User: Which surface does this 87-residue minibinder cover on bacterial small ribosomal subunit protein bS16?

Target: MLRIRLRRVGLKKQPQYRLVIAENEWPRDGRFLEIVGRYNPRTQPETVEVNEERLYHWLKNGARPTDSVAQLLTKQGTMGRFERVQKGEDLQAVLAEAQTSAETARANTPRRTNPEATALKSKKNLKTGQKKK

Starting binder: QSREEKIEDALIIIGNFIENIFFLRSMLEALLRKREAAEEGGGEDEDEDGDEEEKFTEEDEEDIEDLEEDIMMNIRNIYRVLRKLLQ

Backbone model:
Amino acid sequence: MLRIRLRRVGLKKQPQYRLVIAENEWPRDGRFLEIVGRYNPRTQPETVEVNEERLYHWLKNGARPTDSVAQLLTKQGTMGRFERVQKGEDLQAVLAEAQTSAETARANTPRRTNPEATALKSKKNLKTGQKKK
Amino acid sequence: QSREEKIEDALIIIGNFIENIFFLRSMLEALLRKREAAEEGGGEDEDEDGDEEEKFTEEDEEDIEDLEEDIMMNIRNIYRVLRKLLQ
């Protein structure tokens, strides 16, 4: 069974975490397949960053969060956004909303988000060669 | 899934491993400088005495070993992703 779990990185007295994809039976300090986020409980406020597009991929493929990851993802609104995508909302629009929400929280160094980029949602009619990602 | 989509996904996955490697390397370099300073400061009075919390400890050495193994594991994961693309 695939899990989404916390993997400790950093110093023993100053732990930070990565959200990783791993098999349930693999050791927590052992092998893992992918990094899909990071969690630093030592910042004020604590830092949670999620690569939501990669996370959605694994959730669709049956990866199950541990209880601790589930709490983080619910607090970030990530699980709610995933359910909206599963119900048919446009992926790029939901991802843009996630980016805006993260910036409003100002959990890290503020980033200037190009509002035009975030306002560009479903654009099946957009051809290649338009704005970059 | 098209070939181009597979390549794009692989680049994102590899980018996340590379970012983690840079983080781990930054921490490793800080510990290595701490170890070097401890070896030089053994007879030095400048940063001597009651600052034993800044001493290089056995726990620091364990952290160095763990960081080195973690860096190698991220590198192996990059290789795994690349091998999958070549299949």
């Amino acid at each position: 069974m695939l899990r989404i779990r916390l993997r400790r990185v950093g110093l023993k007295k100053q732990p930070q975490y990565r959200l990783v994809i791993a098999e349930n039976e693999w050791p927590r300090d052992g092998r893992f397949l992918e990094i899909v986020g990071r969690y630093n409980p030592r910042t004020q406020p604590e830092t949670v960053e999620v690569n939501e597009e990669r996370l959605y991929h694994w959730l669709k493929n049956g990866a199950r969060p541990t209880d601790s990851v589930a709490q983080l993802l619910t607090k970030q609104g990530t699980m709610g956004r995933f359910e909206r995508v599963q119900k048919g909302e446009d992926l790029q629009a939901v991802l843009a909303e996630a980016q805006t929400s993260a910036e409003t929280a100002r959990a890290n160094t503020p980033r200037r988000t190009n509002p035009e980029a975030t306002a560009l949602k479903s654009k099946k009619n957009l051809k290649t060669g338009q704005k970059k990602k | 899934q098209s070939r181009e989509e597979k390549i794009e996904d692989a680049l994102i996955i590899i980018g996340n491993f590379i970012e983690n490697i840079f983080f781990l390397r930054s921490m490793l370099e800080a510990l290595l400088r701490k170890r070097e300073a401890a070896e030089e400061g053994g007879g030095e009075d400048e940063d001597e005495d009651g600052d034993e919390e800044e001493k290089f400890t056995e726990e620091d050495e364990e952290d160095i070993e763990d960081l080195e193994e973690d860096i190698m594991m991220n590198i192996r994961n990059i290789y795994r992703v690349l091998r999958k693309l070549l299949q």

Expert: Its first and third helices cover strands and loops where the target's hydrophobic Leu11, Phe32 and Ile35 lie among basic Arg7, Lys12, Lys13 and Arg18. All structures and binding effects here are computed, not measured.

User: What do N16G and G50L do? Binder Asn16, in helix 1, hydrogen-bonds to the target's Ile35 backbone; loop residue Gly50 has no regular partner.

Expert: Predicted binding is greatly reduced, with no reliable pose. Glycine may weaken the helix, though the two effects cannot be separated.

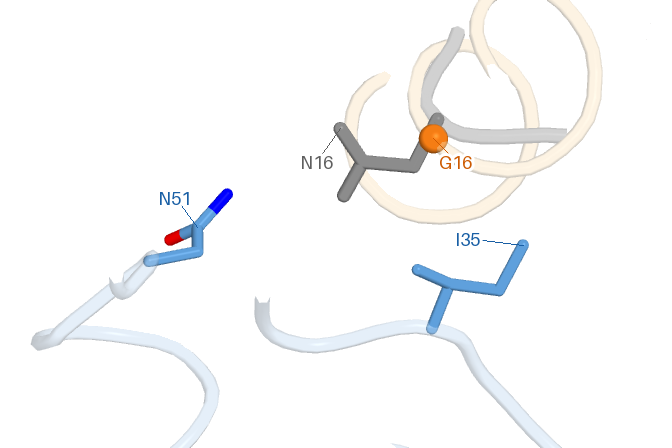
N16G near target Ile35 and Asn51, with the old side chain gray, the new orange and target residues blue. These views use one predicted model apiece and draw its polar contacts as dashes; the discussion ignores those that don't recur across predictions.

User: What about F17Y and N77I? Binder Phe17 rests against target Phe32, Glu34 and Ile35, while Asn77, in helix 3, hydrogen-bonds to Phe32's backbone.

Expert: This variant ranks far lower and cannot be placed confidently. Burying a hydroxyl or removing the hydrogen-bonding amide could be responsible.

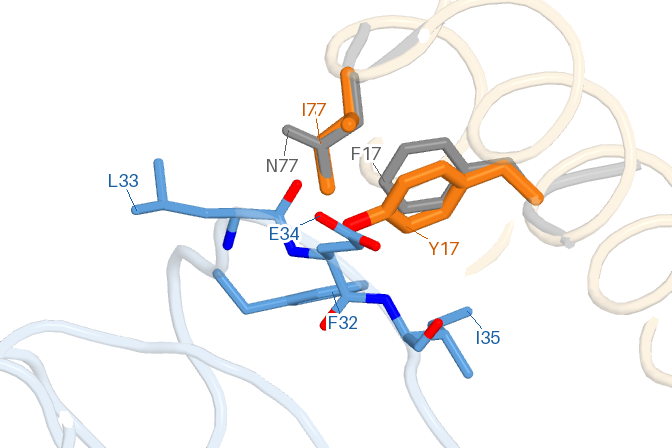
F17Y and N77I beside target Phe32 through Ile35.

User: And N74L with N77Y? Binder Asn74 grazes target Phe32 and Ile35, a turn from Asn77's hydrogen bond.

Expert: It ranks lower. In a different pose, the leucine meets target Pro41 and Arg42, and the tyrosine hydrogen-bonds to Arg42. These contacts apparently fail to compensate for the original arrangement.

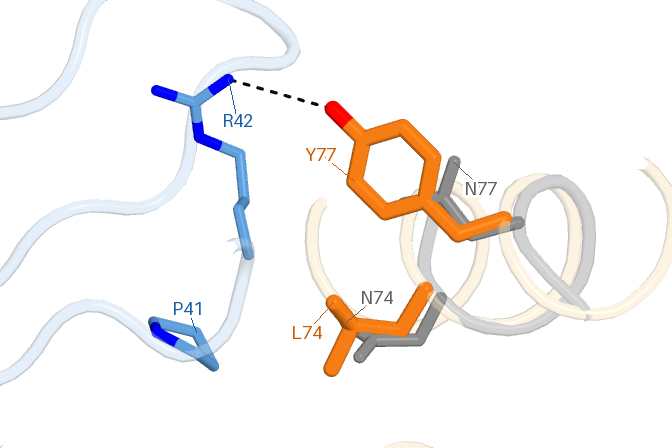
N74L and N77Y with target Pro41 and Arg42.

User: How do N20W and N74F fare? Binder Asn20, in helix 1, hydrogen-bonds to target Arg18 and touches Ile35, which binder Asn74 also brushes.

Expert: Predicted binding is sharply reduced, and no convincing pose emerges. Two large rings may crowd this patch.

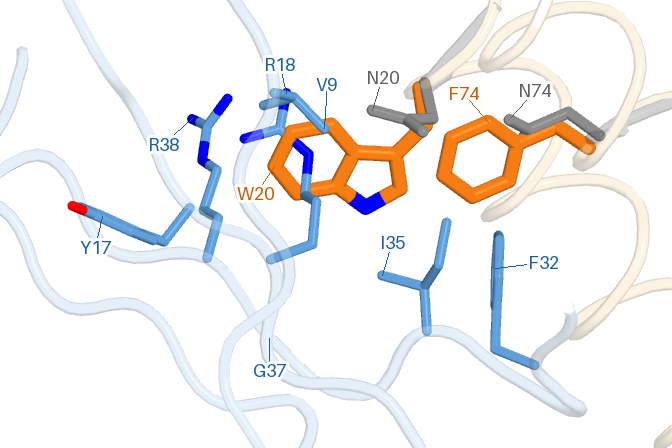
N20W and N74F near target Arg18, Phe32 and Ile35.

User: What of D63E and M73E in helix 3? The aspartate touches target Leu11; the methionine, Gly30 and Phe32.

Expert: The variant ranks much lower, without a dependable pose. Placing a charge beside the target's Phe32 ring is one plausible cost.

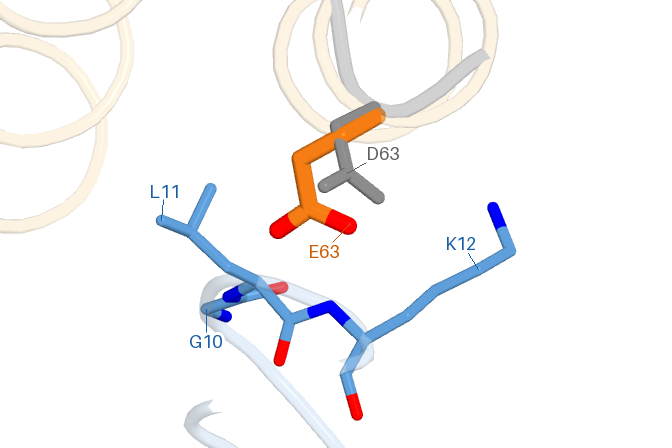
D63E beside target Gly10, Leu11 and Lys12.

User: And N16M with M27F? Binder Asn16 bonds to the target backbone, and Met27, further along helix 1, contacts target Gly10 and Leu11.

Expert: Predicted binding is greatly reduced, leaving the placement uncertain. The lost amide or the more rigid ring might explain it.

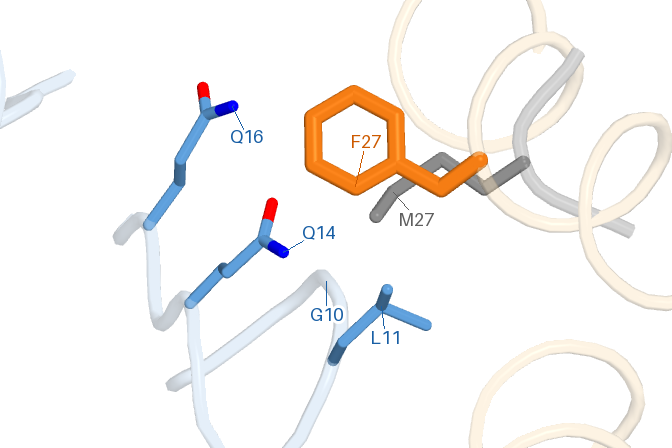
M27F near target Gly10, Leu11 and Gln16.

User: What happens with F23Y and M73W? Binder Phe23, in helix 1, lies against target Val9, Gly10, Gln16 and Arg18; the methionine meets Gly30 and Phe32.

Expert: This pair ranks far lower, with no trustworthy pose. Tryptophan may be too bulky there, but this variant cannot assign blame.

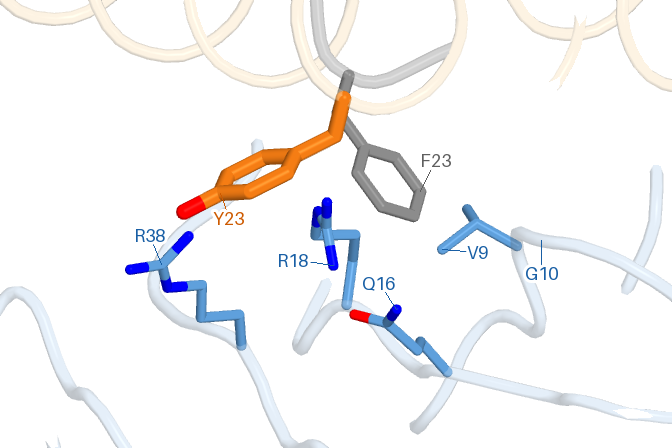
F23Y among target Val9, Gly10, Gln16 and Arg18.

User: How about F17L and R80K? Binder Phe17 covers the target's Phe32 patch, and Arg80, in helix 3, touches target Leu33 and hydrogen-bonds to its backbone.

Expert: Predicted binding is greatly reduced, and the pose is unresolved. Although both substitutions are conservative, the ring's breadth or arginine's reach may matter.

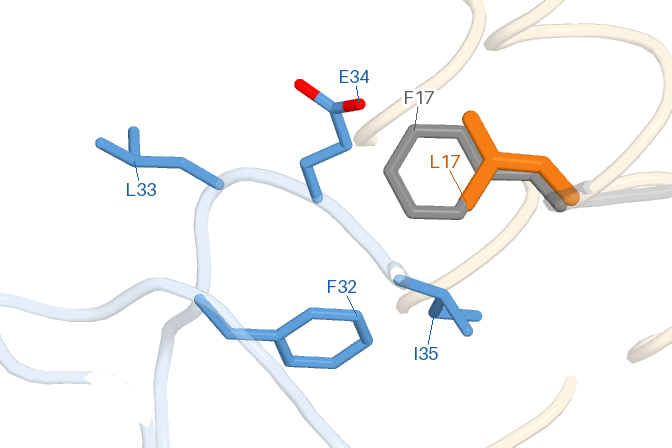
F17L beside target Phe32 through Ile35.

User: And N20E with F23Y? Both original residues touch target Arg18, the asparagine through a hydrogen bond.

Expert: Predicted binding is improved, making this variant the current lead. Binder Glu20 forms salt bridges with target Arg18 and Arg38, while binder Tyr23 hydrogen-bonds to target Gln16. The pose shifts, costing binder Asn16 its hydrogen bond and Asp9 its salt bridge to target Arg54. Pairing an acid with two arginines probably helps, though neither substitution is tested alone.

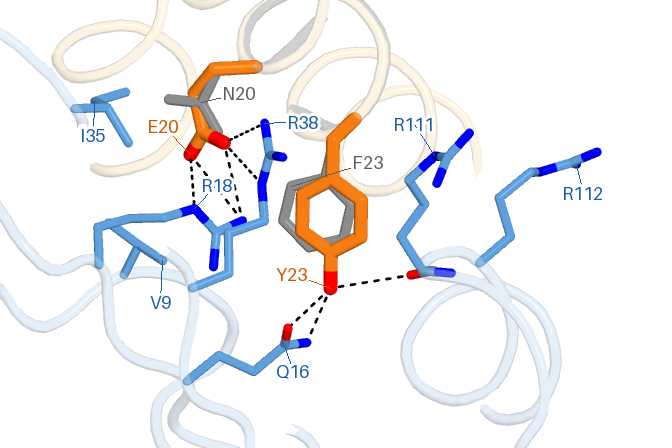
N20E and F23Y with target Gln16, Arg18, Ile35 and Arg38.

User: On that lead, what do D45E and E54Q do? Asp45, in binder helix 2, has no lasting contact; binder loop residue Glu54 touches target Lys121.

Expert: Predicted binding is essentially unchanged, so neither is kept. Neither new residue holds onto the target, suggesting that the lysine contact contributes little.

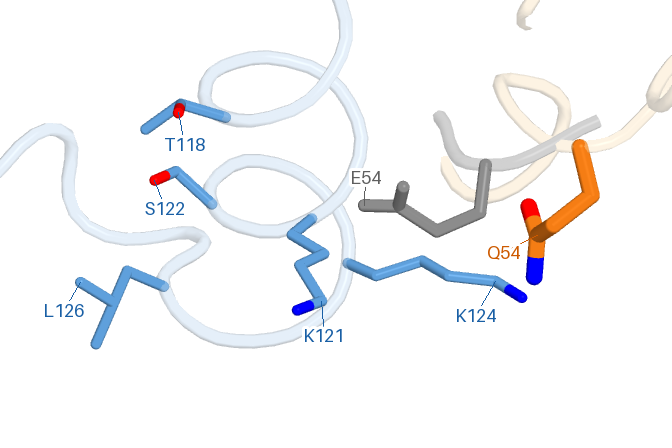
E54Q near target Lys121 and Lys124.

User: What about E46Q and D66E? Glu46, in helix 2, lacks a steady partner; Asp66, in helix 3, forms a salt bridge with target Lys12.

Expert: The variant ranks about level with the current lead, which stays. Binder Glu66 pairs with target Arg8 and Lys12, and binder Met73 picks up target Arg31. An extra salt bridge may add little where water competes.

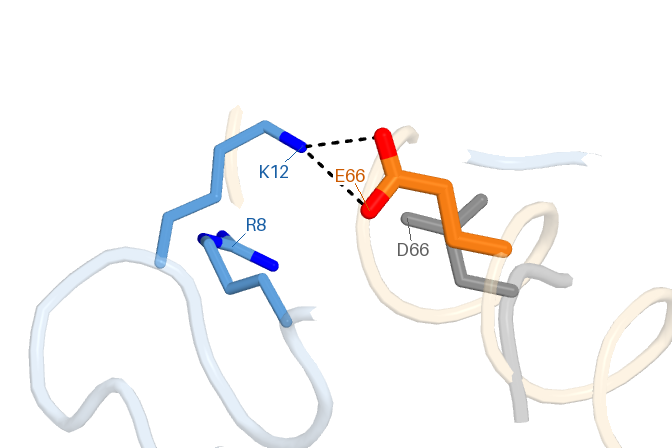
D66E with target Arg8 and Lys12.

User: And D51E with L67M? Binder loop residue Asp51 makes no persistent contact, while Leu67, in helix 3, skims target Leu11.

Expert: Predicted binding is about the same, and neither carries forward. In a shifted pose, binder Met67 reaches target Gly10, binder Met27 trades Gly10 for target Glu116, and binder Ala30 meets target Ala117. The contacts do not explain the lack of gain.

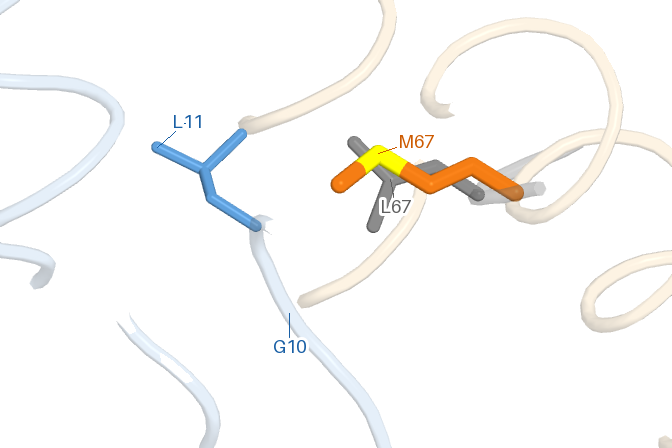
L67M beside target Gly10 and Leu11.

User: What follows from F17Q and E54L? The phenylalanine sits against target Phe32, Glu34 and Ile35, the glutamate against Lys121.

Expert: This ranks lower than the current lead. Binder Gln17 only brushes its patch, and Leu54 has no stable partner. The pose shifts, restoring binder Asp9's salt bridge and moving Asn77's hydrogen bond to target Leu33. Lost aromatic packing seems the likelier cause, since losing the Lys121 contact is tolerated in the E54Q variant.

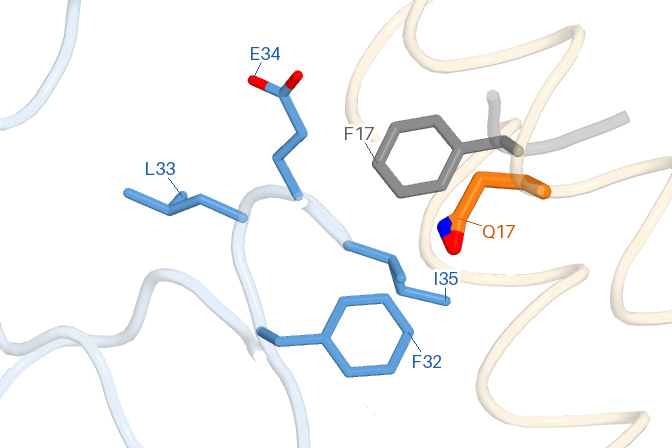
F17Q beside target Phe32 through Ile35.

User: How about K34R in helix 1 and D51N in the loop? Neither original residue consistently touches the target.

Expert: Predicted binding is effectively unchanged, so the current lead stands. The pose shifts and binder Met73 meets target Arg31, but both new residues remain unengaged, which probably explains the result.

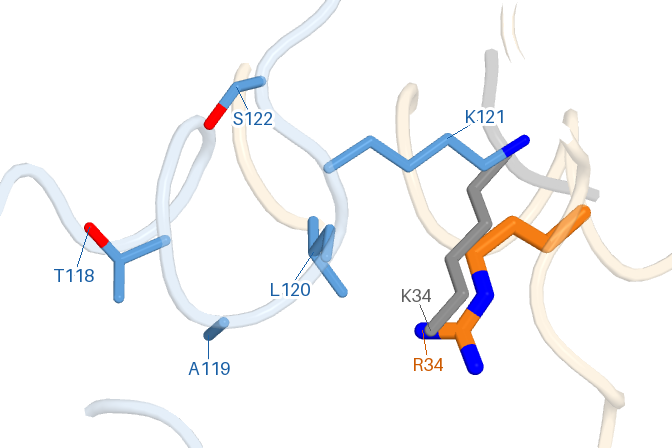
K34R near target Leu120 and Lys121.

User: And L67F with M73L? The leucine lightly touches target Leu11; the methionine lies against Gly30 and Phe32.

Expert: This variant ranks higher and becomes the current lead. Binder Phe67 covers target Gly10 and Leu11, and binder Leu73 meets target Arg31. As the pose shifts, binder Tyr23 switches its hydrogen bond from target Gln16 to Glu116, and binder Ser26 bonds to target Asn114. Binder Met27 and Leu31 lose target Gly10 and Leu11, respectively. The ring may fill the space beside that loop better, but either substitution could drive the gain.

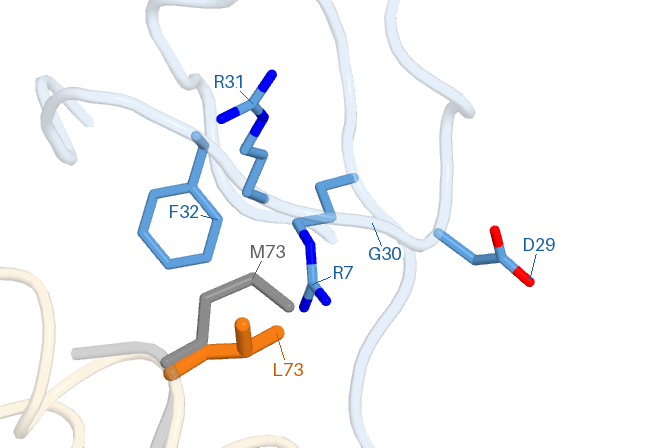
M73L near target Gly30, Arg31 and Phe32.

User: What do E59F and D63L do in helix 3? The glutamate forms a salt bridge with target Lys13; the aspartate touches Leu11 and hydrogen-bonds to Lys12's backbone.

Expert: Predicted binding is greatly reduced, with no credible pose. Hydrophobic side chains cannot make those polar interactions, so this lysine-bearing loop probably prefers the original acids.

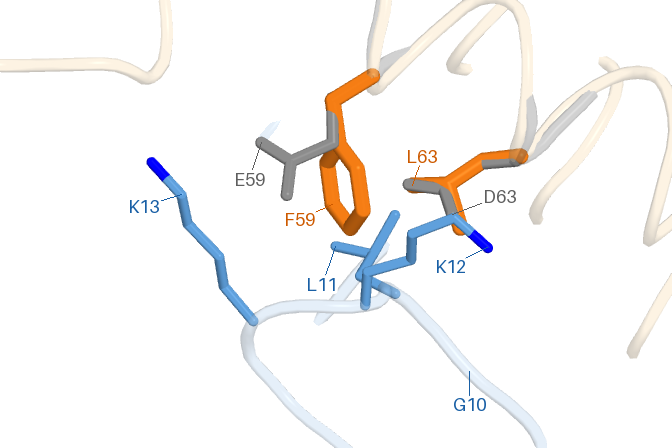
E59F and D63L beside target Leu11, Lys12 and Lys13.

User: Which design ranks highest overall?

Expert: The one carrying N20E, F23Y, L67F and M73L, which ranks far above the start and has a confidently predicted interface.

Final binder: QSREEKIEDALIIIGNFIEEIFYLRSMLEALLRKREAAEEGGGEDEDEDGDEEEKFTEEDEEDIEDFEEDIMLNIRNIYRVLRKLLQ

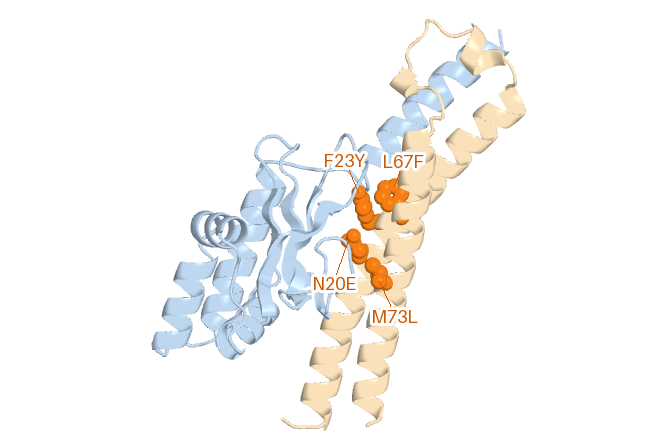
The final complex, with the target pale blue, the binder pale orange and substituted side chains as orange spheres.

User: What does this target want from a binder?

Expert: The predictions favor hydrophobic packing flanked by acids. Binder Phe17 covers target Phe32 and Ile35, binder Met27 and Phe67 meet target Leu11, and binder Leu73 rests on target Arg31. Binder Glu20 pairs with target Arg18 and Arg38, while binder Glu59, Asp66 and Asp70 pair with target Lys13, Lys12 and Arg7, respectively.

They also favor hydrogen-bonding side chains: binder Asp63, Asn77 and Arg80 for the target backbone, and binder Tyr23 and Ser26 for target Glu116 and Asn114.

Although the evidence comes from paired substitutions, the predictions argue against replacing binder Phe17 or Asn77, putting tryptophan at 20 or 73, placing an acid at 73, or making 59 and 63 hydrophobic. Conservative changes away from the interface leave predicted binding about the same.